Target, a DUF5655 domain-containing protein: MDVDAATQTMIDNLPAKTGKPLDEWFAVLDAAGLDKHGQAVVFLKTEHGMSHGFANLVVTLHRRRSAGTSSDADLVAAQYTGAKAALRPICDRLLAEAEALGADVEVAPKKTGVSLRRSKQFALVEAPSAKRIQLGLNLRGVAATERLRSMSGMCTHRVDLTSVNDVDDEVQGWLRAAYDLA

Starting design, a minibinder of 74 residues: GEEEFKEVFIEVAEMQDKELLRFLKRMKREARRGFRRTPEGKMMLQIFQIMHQLLEFGPELAKELEEVIEEFEQ

Structure prediction before any mutation:
Amino acid sequence: MDVDAATQTMIDNLPAKTGKPLDEWFAVLDAAGLDKHGQAVVFLKTEHGMSHGFANLVVTLHRRRSAGTSSDADLVAAQYTGAKAALRPICDRLLAEAEALGADVEVAPKKTGVSLRRSKQFALVEAPSAKRIQLGLNLRGVAATERLRSMSGMCTHRVDLTSVNDVDDEVQGWLRAAYDLA
Amino acid sequence: GEEEFKEVFIEVAEMQDKELLRFLKRMKREARRGFRRTPEGKMMLQIFQIMHQLLEFGPELAKELEEVIEEFEQ
Repeated sequence: MDVDAATQTMIDNLPAKTGKPLDEWFAVLDAAGLDKHGQAVVFLKTEHGMSHGFANLVVTLHRRRSAGTSSDADLVAAQYTGAKAALRPICDRLLAEAEALGADVEVAPKKTGVSLRRSKQFALVEAPSAKRIQLGLNLRGVAATERLRSMSGMCTHRVDLTSVNDVDDEVQGWLRAAYDLA
Repeated sequence: GEEEFKEVFIEVAEMQDKELLRFLKRMKREARRGFRRTPEGKMMLQIFQIMHQLLEFGPELAKELEEVIEEFEQ
């Protein structure tokens, strides 16, 4: 399951777990008129007995709706601020390489990463620190190397990248392979 | 399977702050004892990674969640 599927699962469970569907919670938040994310989360938790997970989701989605359309560019830019700004060219190069793989590639930015998808995620671009990009890849059955390391979790392998020049023929080949497997 | 994943994910997502903090600390301990290598442990790592990407947490829970993920990735 990826983040989008998890989001929908939480939305689908709101009536059973909280007593109201998403749109009714939006009306509750509209009536409360709380400007800050943290205040709204505390409100739902204290006044309505909501868990942190559901309260956080509801407030996050409410603020996204109220702010109008956030562009994918805005979501990516938010990840590459401060000390992480120097890593942005690596992210940009990876997204460009991924988009070149096929017209069916979806670039899906999230809070802390950029998911690269076909029918399912084949790669995940993250900046866990200001020192490197971590490129996660879904390469079922491919042997690890010193550079292409095995990992547990949402991806099977990872590659650490510290400069645009690290997006070389090997990385491009691994992106192609992950895309083909997706 | 997928239905089990959804059920466990929702169970974790509905925990109150104190319960979630205790659960994360317990999971960190269980990962060290070998749980991270089981199919159930691998599913829990995915759940924690999704929570980390999807949700905002206060500093104490965010730190504990990050530590749990690190422990499972050992």

The site lay mainly on two helical stretches of the target, one carrying Val3, Ala6, Met10 and Lys17, the other His52, Gly53, Phe54 and Asn56, with Lys45 and the loop from Gly49 to Ser51 alongside. The binder's first helix lay against the first stretch, its second helix reached Lys45, and its third helix and the following loop ran from target Val3 across to target His52. All structures here were computed, and every effect on binding is likewise a prediction, with nothing measured.

The first mutant, I50H, gave a large loss in predicted binding. Ile50, in the binder's third helix, had rested against target Val3 and Ala6, and with histidine there the complex could not be modelled reliably. A polar ring probably suited that small hydrophobic patch poorly. The starting sequence remained the working design.

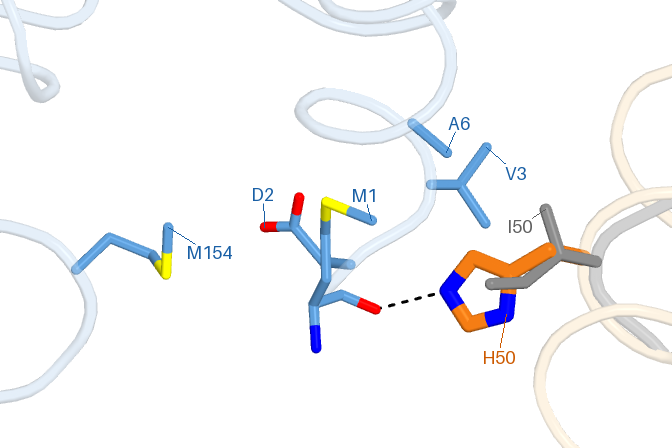
I50H near target Met1, Val3, Ala6 and Met154, with the old side chain in gray, the new one in orange and target residues in blue. These views use one predicted model apiece and draw its polar contacts as dashes; the discussion ignores those that don't recur across predictions.

F57Y improved predicted binding and was carried forward. In the loop after the binder's third helix, tyrosine lay against target His52 just as phenylalanine had. Elsewhere, binder Phe9 picked up target Met1, while binder Ile50 and Glu56 let go of target Val3 and His37, respectively. The added hydroxyl had no evident partner, so the contacts left the gain unexplained.

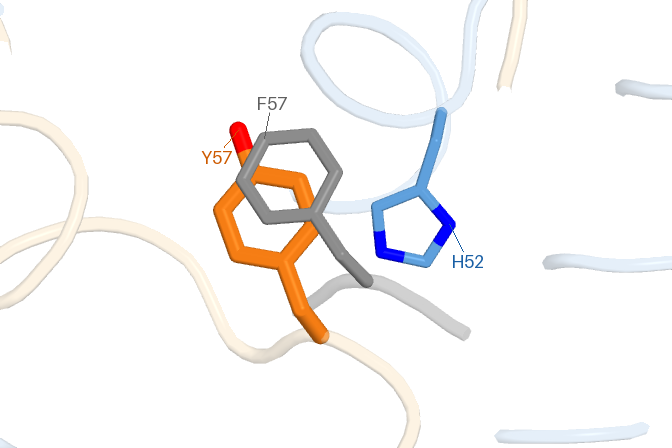
F57Y beside target His52.

With D17W, predicted binding fell sharply, and the mutation was dropped. Asp17, in the binder's second helix, had formed a salt bridge with target Lys45. Tryptophan removed the charge and added considerable bulk. Either could have mattered, and the mutant yielded no trustworthy structure to distinguish them.

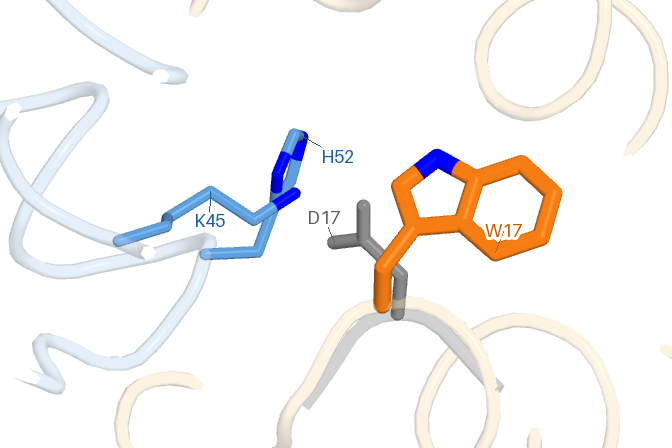
D17W with target Lys45 and His52.

G58P brought a large predicted gain and joined F57Y in the working design. Gly58, in the binder's loop, had made no consistent contact, whereas proline settled against target His52. Binder Glu56 also gained a salt bridge to target Lys111, and binder Gln49 a hydrogen bond to the backbone of target Ser152, although binder Leu55 lost its contacts with target Asn56, Leu57 and Lys111. Proline offers a nonpolar ring and restricts the backbone, so it may have both added packing and stiffened the loop.

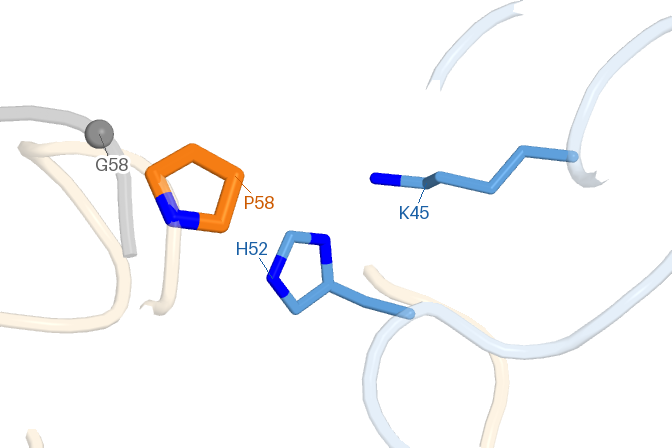
G58P with target His52 and Lys45.

Q16N reduced predicted binding and was not kept. Gln16, between the binder's first two helices, had hydrogen-bonded to the backbone of target Gly49, but asparagine found no lasting partner. It carries the same amide on a side chain one methylene shorter, which suggested that reach was the problem.

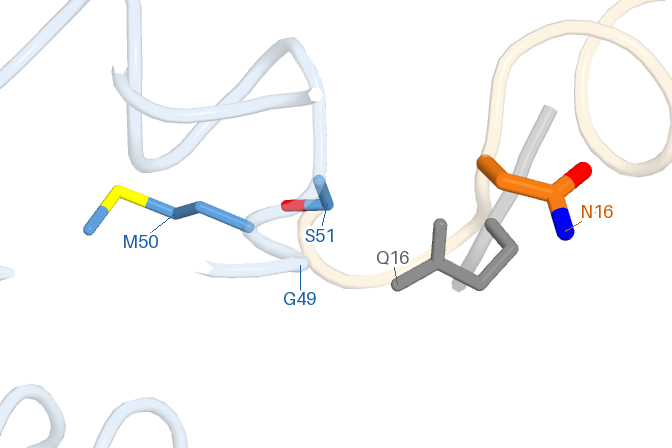
Q16N beside target Gly49, Met50 and Ser51.

D17Y caused a large predicted loss and was set aside. The salt bridge to target Lys45 disappeared, and tyrosine made no stable contact in exchange. The neighbouring binder Gln16 also lost its hydrogen bond to target Gly49. A neutral hydroxyl on a large ring was apparently no substitute for a carboxylate facing a lysine.

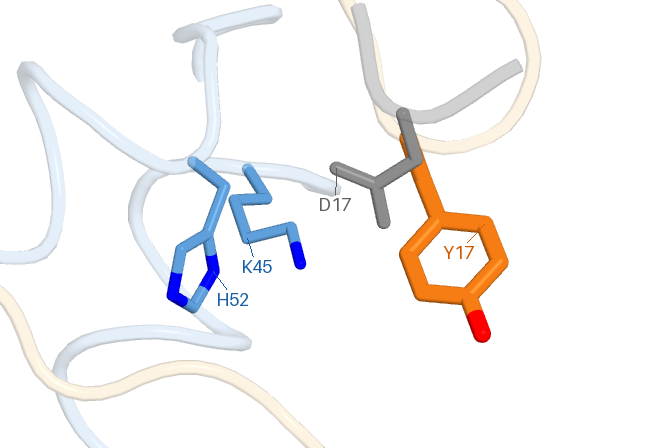
D17Y with target Lys45 and His52.

Predicted binding was reduced by L54Y, so leucine stayed. At the end of the binder's third helix, Leu54 had touched target Val3 and Ala6. Tyrosine kept Val3 and made a backbone hydrogen bond to target Asn56, but gave up Ala6, and earlier residues of that helix lost contact with target Ser152 and Gly153. The larger ring may have shifted how the helix sat.

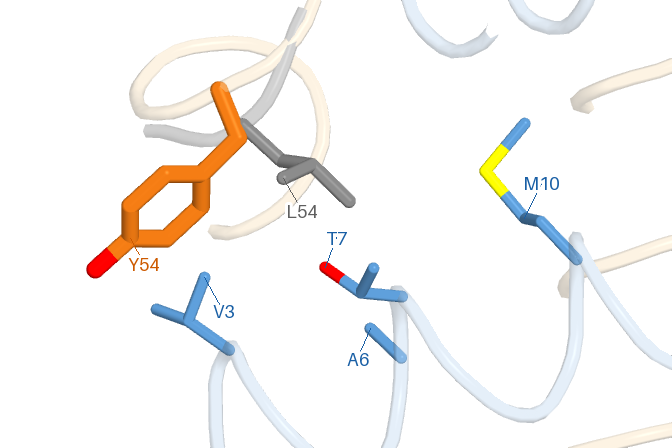
L54Y among target Val3, Ala6, Thr7 and Met10.

I50M left predicted binding essentially unchanged and was not adopted. In the working design, binder Ile50 now leaned on target Met1, while methionine lay along target Asp2, Val3 and Ala6. The binder's third helix meanwhile lost contacts with target Ser152 and Gly153. A flexible hydrophobic side chain seemed to be tolerated here, although touching more residues locally brought no net benefit.

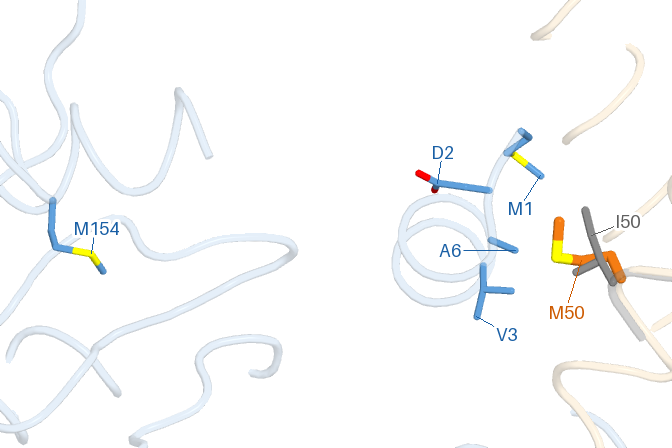
I50M near target Met1, Asp2, Val3 and Ala6.

D17G greatly reduced predicted binding, and aspartate was retained. Once more, the salt bridge to target Lys45 was lost along with the bond from binder Gln16 to target Gly49. Glycine adds no bulk, so crowding could not account for every loss at this position. It may also have loosened the helix, but the simplest explanation shared with tryptophan and tyrosine was the missing carboxylate.

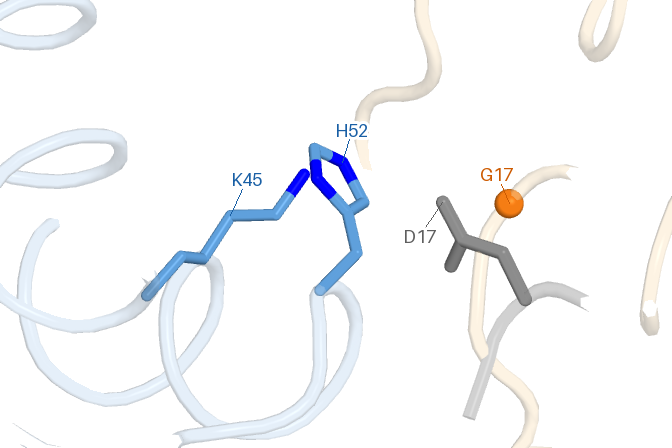
D17G with target Lys45 and His52.

L55F produced a large loss in predicted binding and was discarded. Leu55, in the binder's loop, had nestled against target Met10 and Gly53. Phenylalanine still touched Met10 but traded Gly53 for target Asn56 and Leu57. A glycine leaves a shallow hollow on a helix surface, and branched leucine plausibly fitted it better than a broad, flat ring.

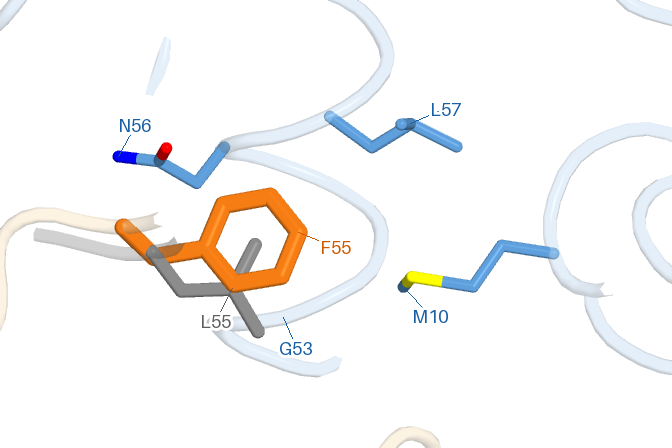
L55F with target Met10, Gly53, Asn56 and Leu57, the old binder superposed on the new pose.

The double mutant A13L+I50Q showed a steep predicted loss, and neither mutation was kept. In the binder's first helix, Leu13 preserved alanine's backbone hydrogen bond to target Ser51 and added contact with target Met10. Binder Gln50 replaced isoleucine's packing against target Met1 with a hydrogen bond to its backbone, and touched target Met154. A penalty for polarity at position 50 would agree with the histidine and methionine results, but leucine might also have been too large at 13, and the two effects could not be separated.

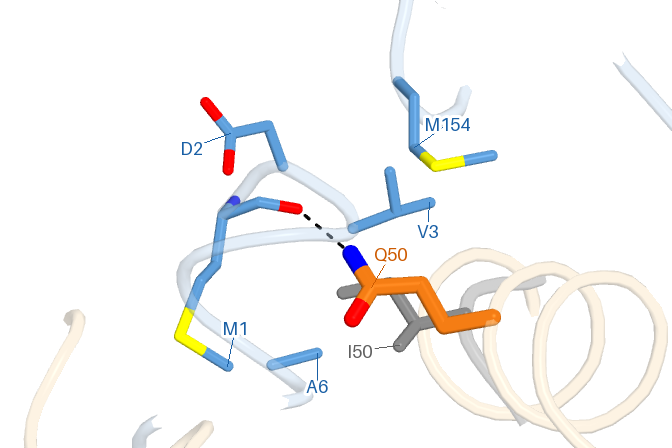
I50Q near target Met1, Val3, Ala6 and Met154.

K6S+M15A lowered predicted binding by a wide margin, leaving the working design as it was. Lys6, in the binder's first helix, had lain across target Met1 and Thr9, which serine only grazed. Binder position 15, in a loop, made only glancing contact with target Ser51 and His52 as either methionine or alanine. Losing lysine's long aliphatic stem was the more visible change, but a role for Met15 in supporting the binder's own structure could not be excluded.

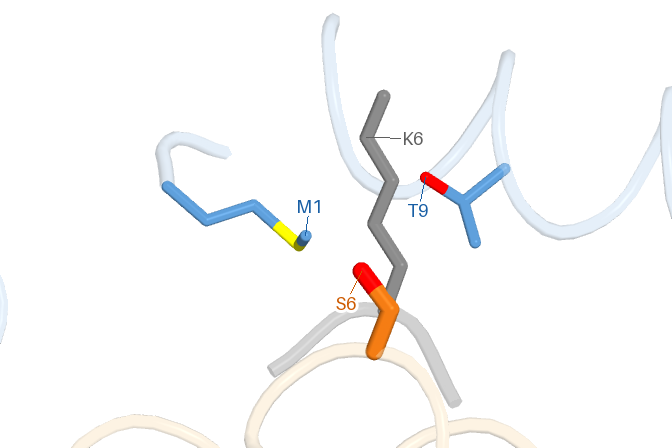
K6S beside target Met1 and Thr9.

L55Q gave a predicted loss and went no further. Glutamine stayed against target Gly53 and formed hydrogen bonds to its backbone and to target Asn56, but no longer covered target Met10. An amide must shed water to make such bonds, so they probably did not repay the lost hydrophobic contact.

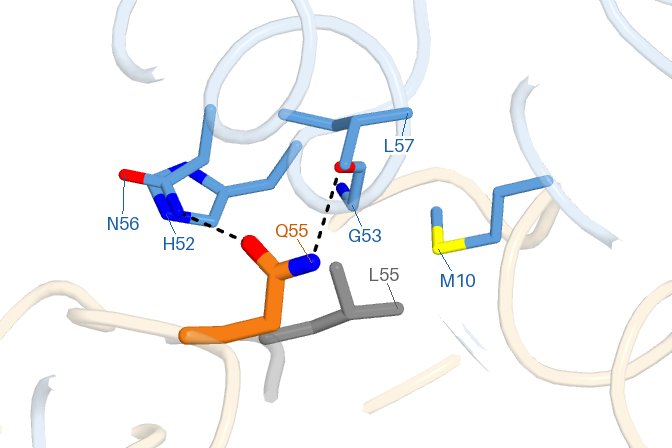
L55Q with target Met10, Gly53 and Asn56.

Predicted binding improved with A13V+E56D, and both mutations entered the working design. Binder Val13 kept the backbone hydrogen bond to target Ser51 and added packing against target Met10 and Phe54, while binder Ile10 gave up Phe54. In the binder's loop, Asp56 retained the backbone bond to target His52 but lost glutamate's packing and salt bridge with target Lys111. Next to it, binder Leu55 gained backbone bonds to target His52 and Asn56. Better hydrophobic filling, a reseated loop or both could have been responsible, since neither mutation was tested alone.

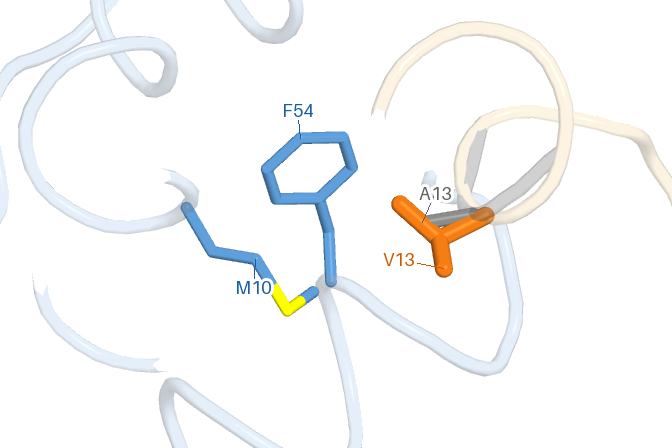
A13V beside target Met10 and Phe54.

D56L+Y57T made no appreciable difference to predicted binding and was not carried forward. Binder Leu56 took over the contacts with target Met10 and Gly53 from binder Leu55. Binder Thr57 lacked tyrosine's packing against target His52, but made the backbone hydrogen bond to it that Asp56 had supplied. The loop appeared to have slipped by one residue, again presenting a leucine to the same patch, which may explain the even result.

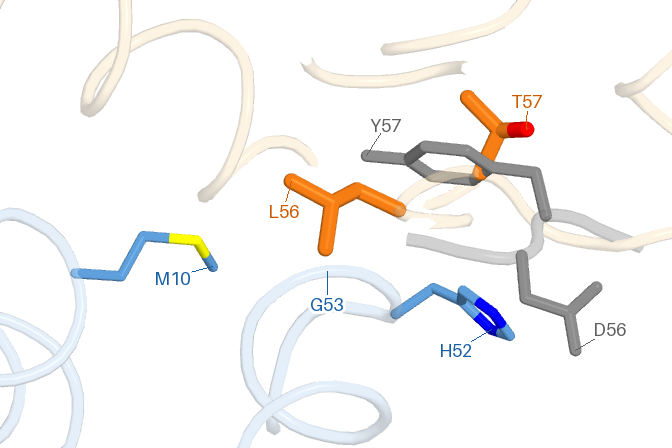
D56L+Y57T with target Met10, His52 and Gly53, the old binder superposed on the new pose.

L55F, now made in the design carrying Val13 and Asp56, reduced predicted binding and was rejected. This time the ring touched target Met10, Gly53 and Asn56, but leucine's backbone hydrogen bonds to target His52 and Asn56 were gone, and binder Val13 lost target Phe54. Accommodating the ring seemed to disturb the surrounding fit even when contact with Gly53 survived.

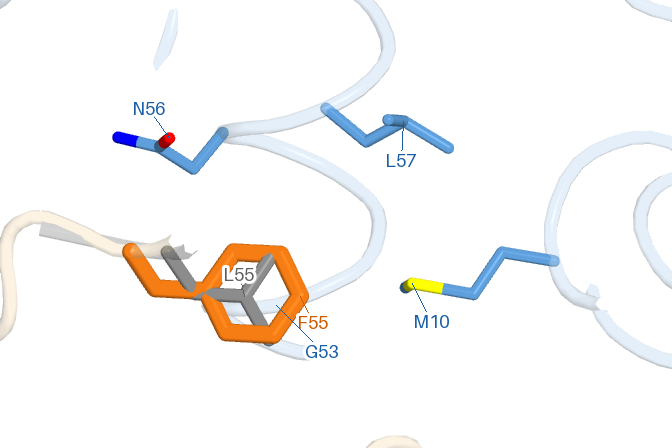
L55F among target Met10, Gly53, Asn56 and Leu57.

A large predicted loss followed L55W. Tryptophan reached target Met10 and Asn56, but lost the contact with target Gly53 as well as leucine's backbone hydrogen bonds. Together with the phenylalanine mutants, this pointed to a spot too confined for aromatic side chains.

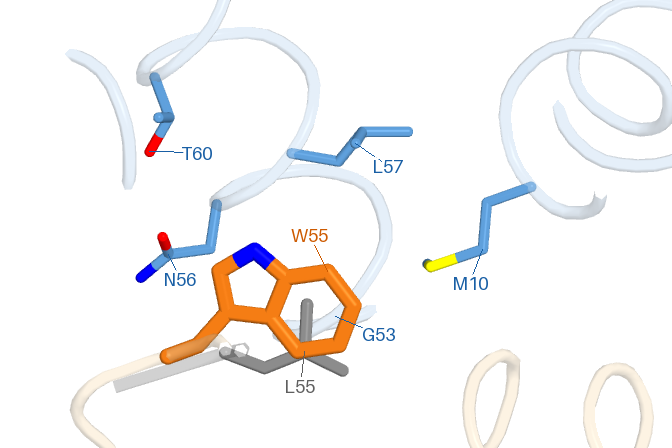
L55W among target Met10, Gly53, Asn56, Leu57 and Thr60.

The best design of the series was therefore A13V+E56D+F57Y+G58P, with a confidently modelled interface and predicted binding greatly improved over the start.

Its sequence: GEEEFKEVFIEVVEMQDKELLRFLKRMKREARRGFRRTPEGKMMLQIFQIMHQLLDYPPELAKELEEVIEEFEQ

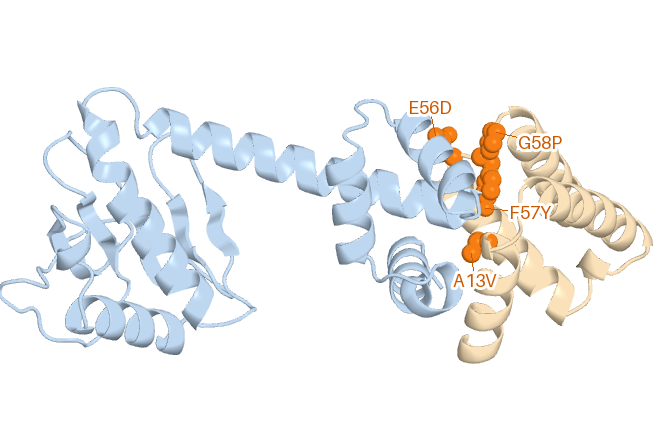
The whole final complex, with the target in pale blue, the binder in pale orange and the side chains that differ from the start as orange spheres.

Overall, the predictions favored a binder whose first helix covered target Met1, Ala6, Thr9, Met10 and Phe54 with nonpolar surface, supplied by Phe5, Phe9, Ile10, Val13 and the stem of Lys6, while binder Glu14 paired with target Lys17. Several of these were never varied, and positions 6 and 13 changed only in double mutants. The evidence was more direct for the binder's polar edge: aspartate at 17 to meet target Lys45, and glutamine at 16, long enough to reach the backbone of target Gly49.

In the binder's third helix and following loop, the predictions favored isoleucine or methionine at 50, leucine over tyrosine at 54, and a leucine at 55 against target Met10 and Gly53, with the loop backbone hydrogen-bonded to target His52 and Asn56. Tyrosine at 57 and especially proline at 58, both against target His52, each gave a predicted gain as a single mutation. The changes they disfavored were removing the charge at 17, shortening 16, placing an aromatic ring or an amide at 55, and putting histidine, and perhaps other polar side chains, at 50.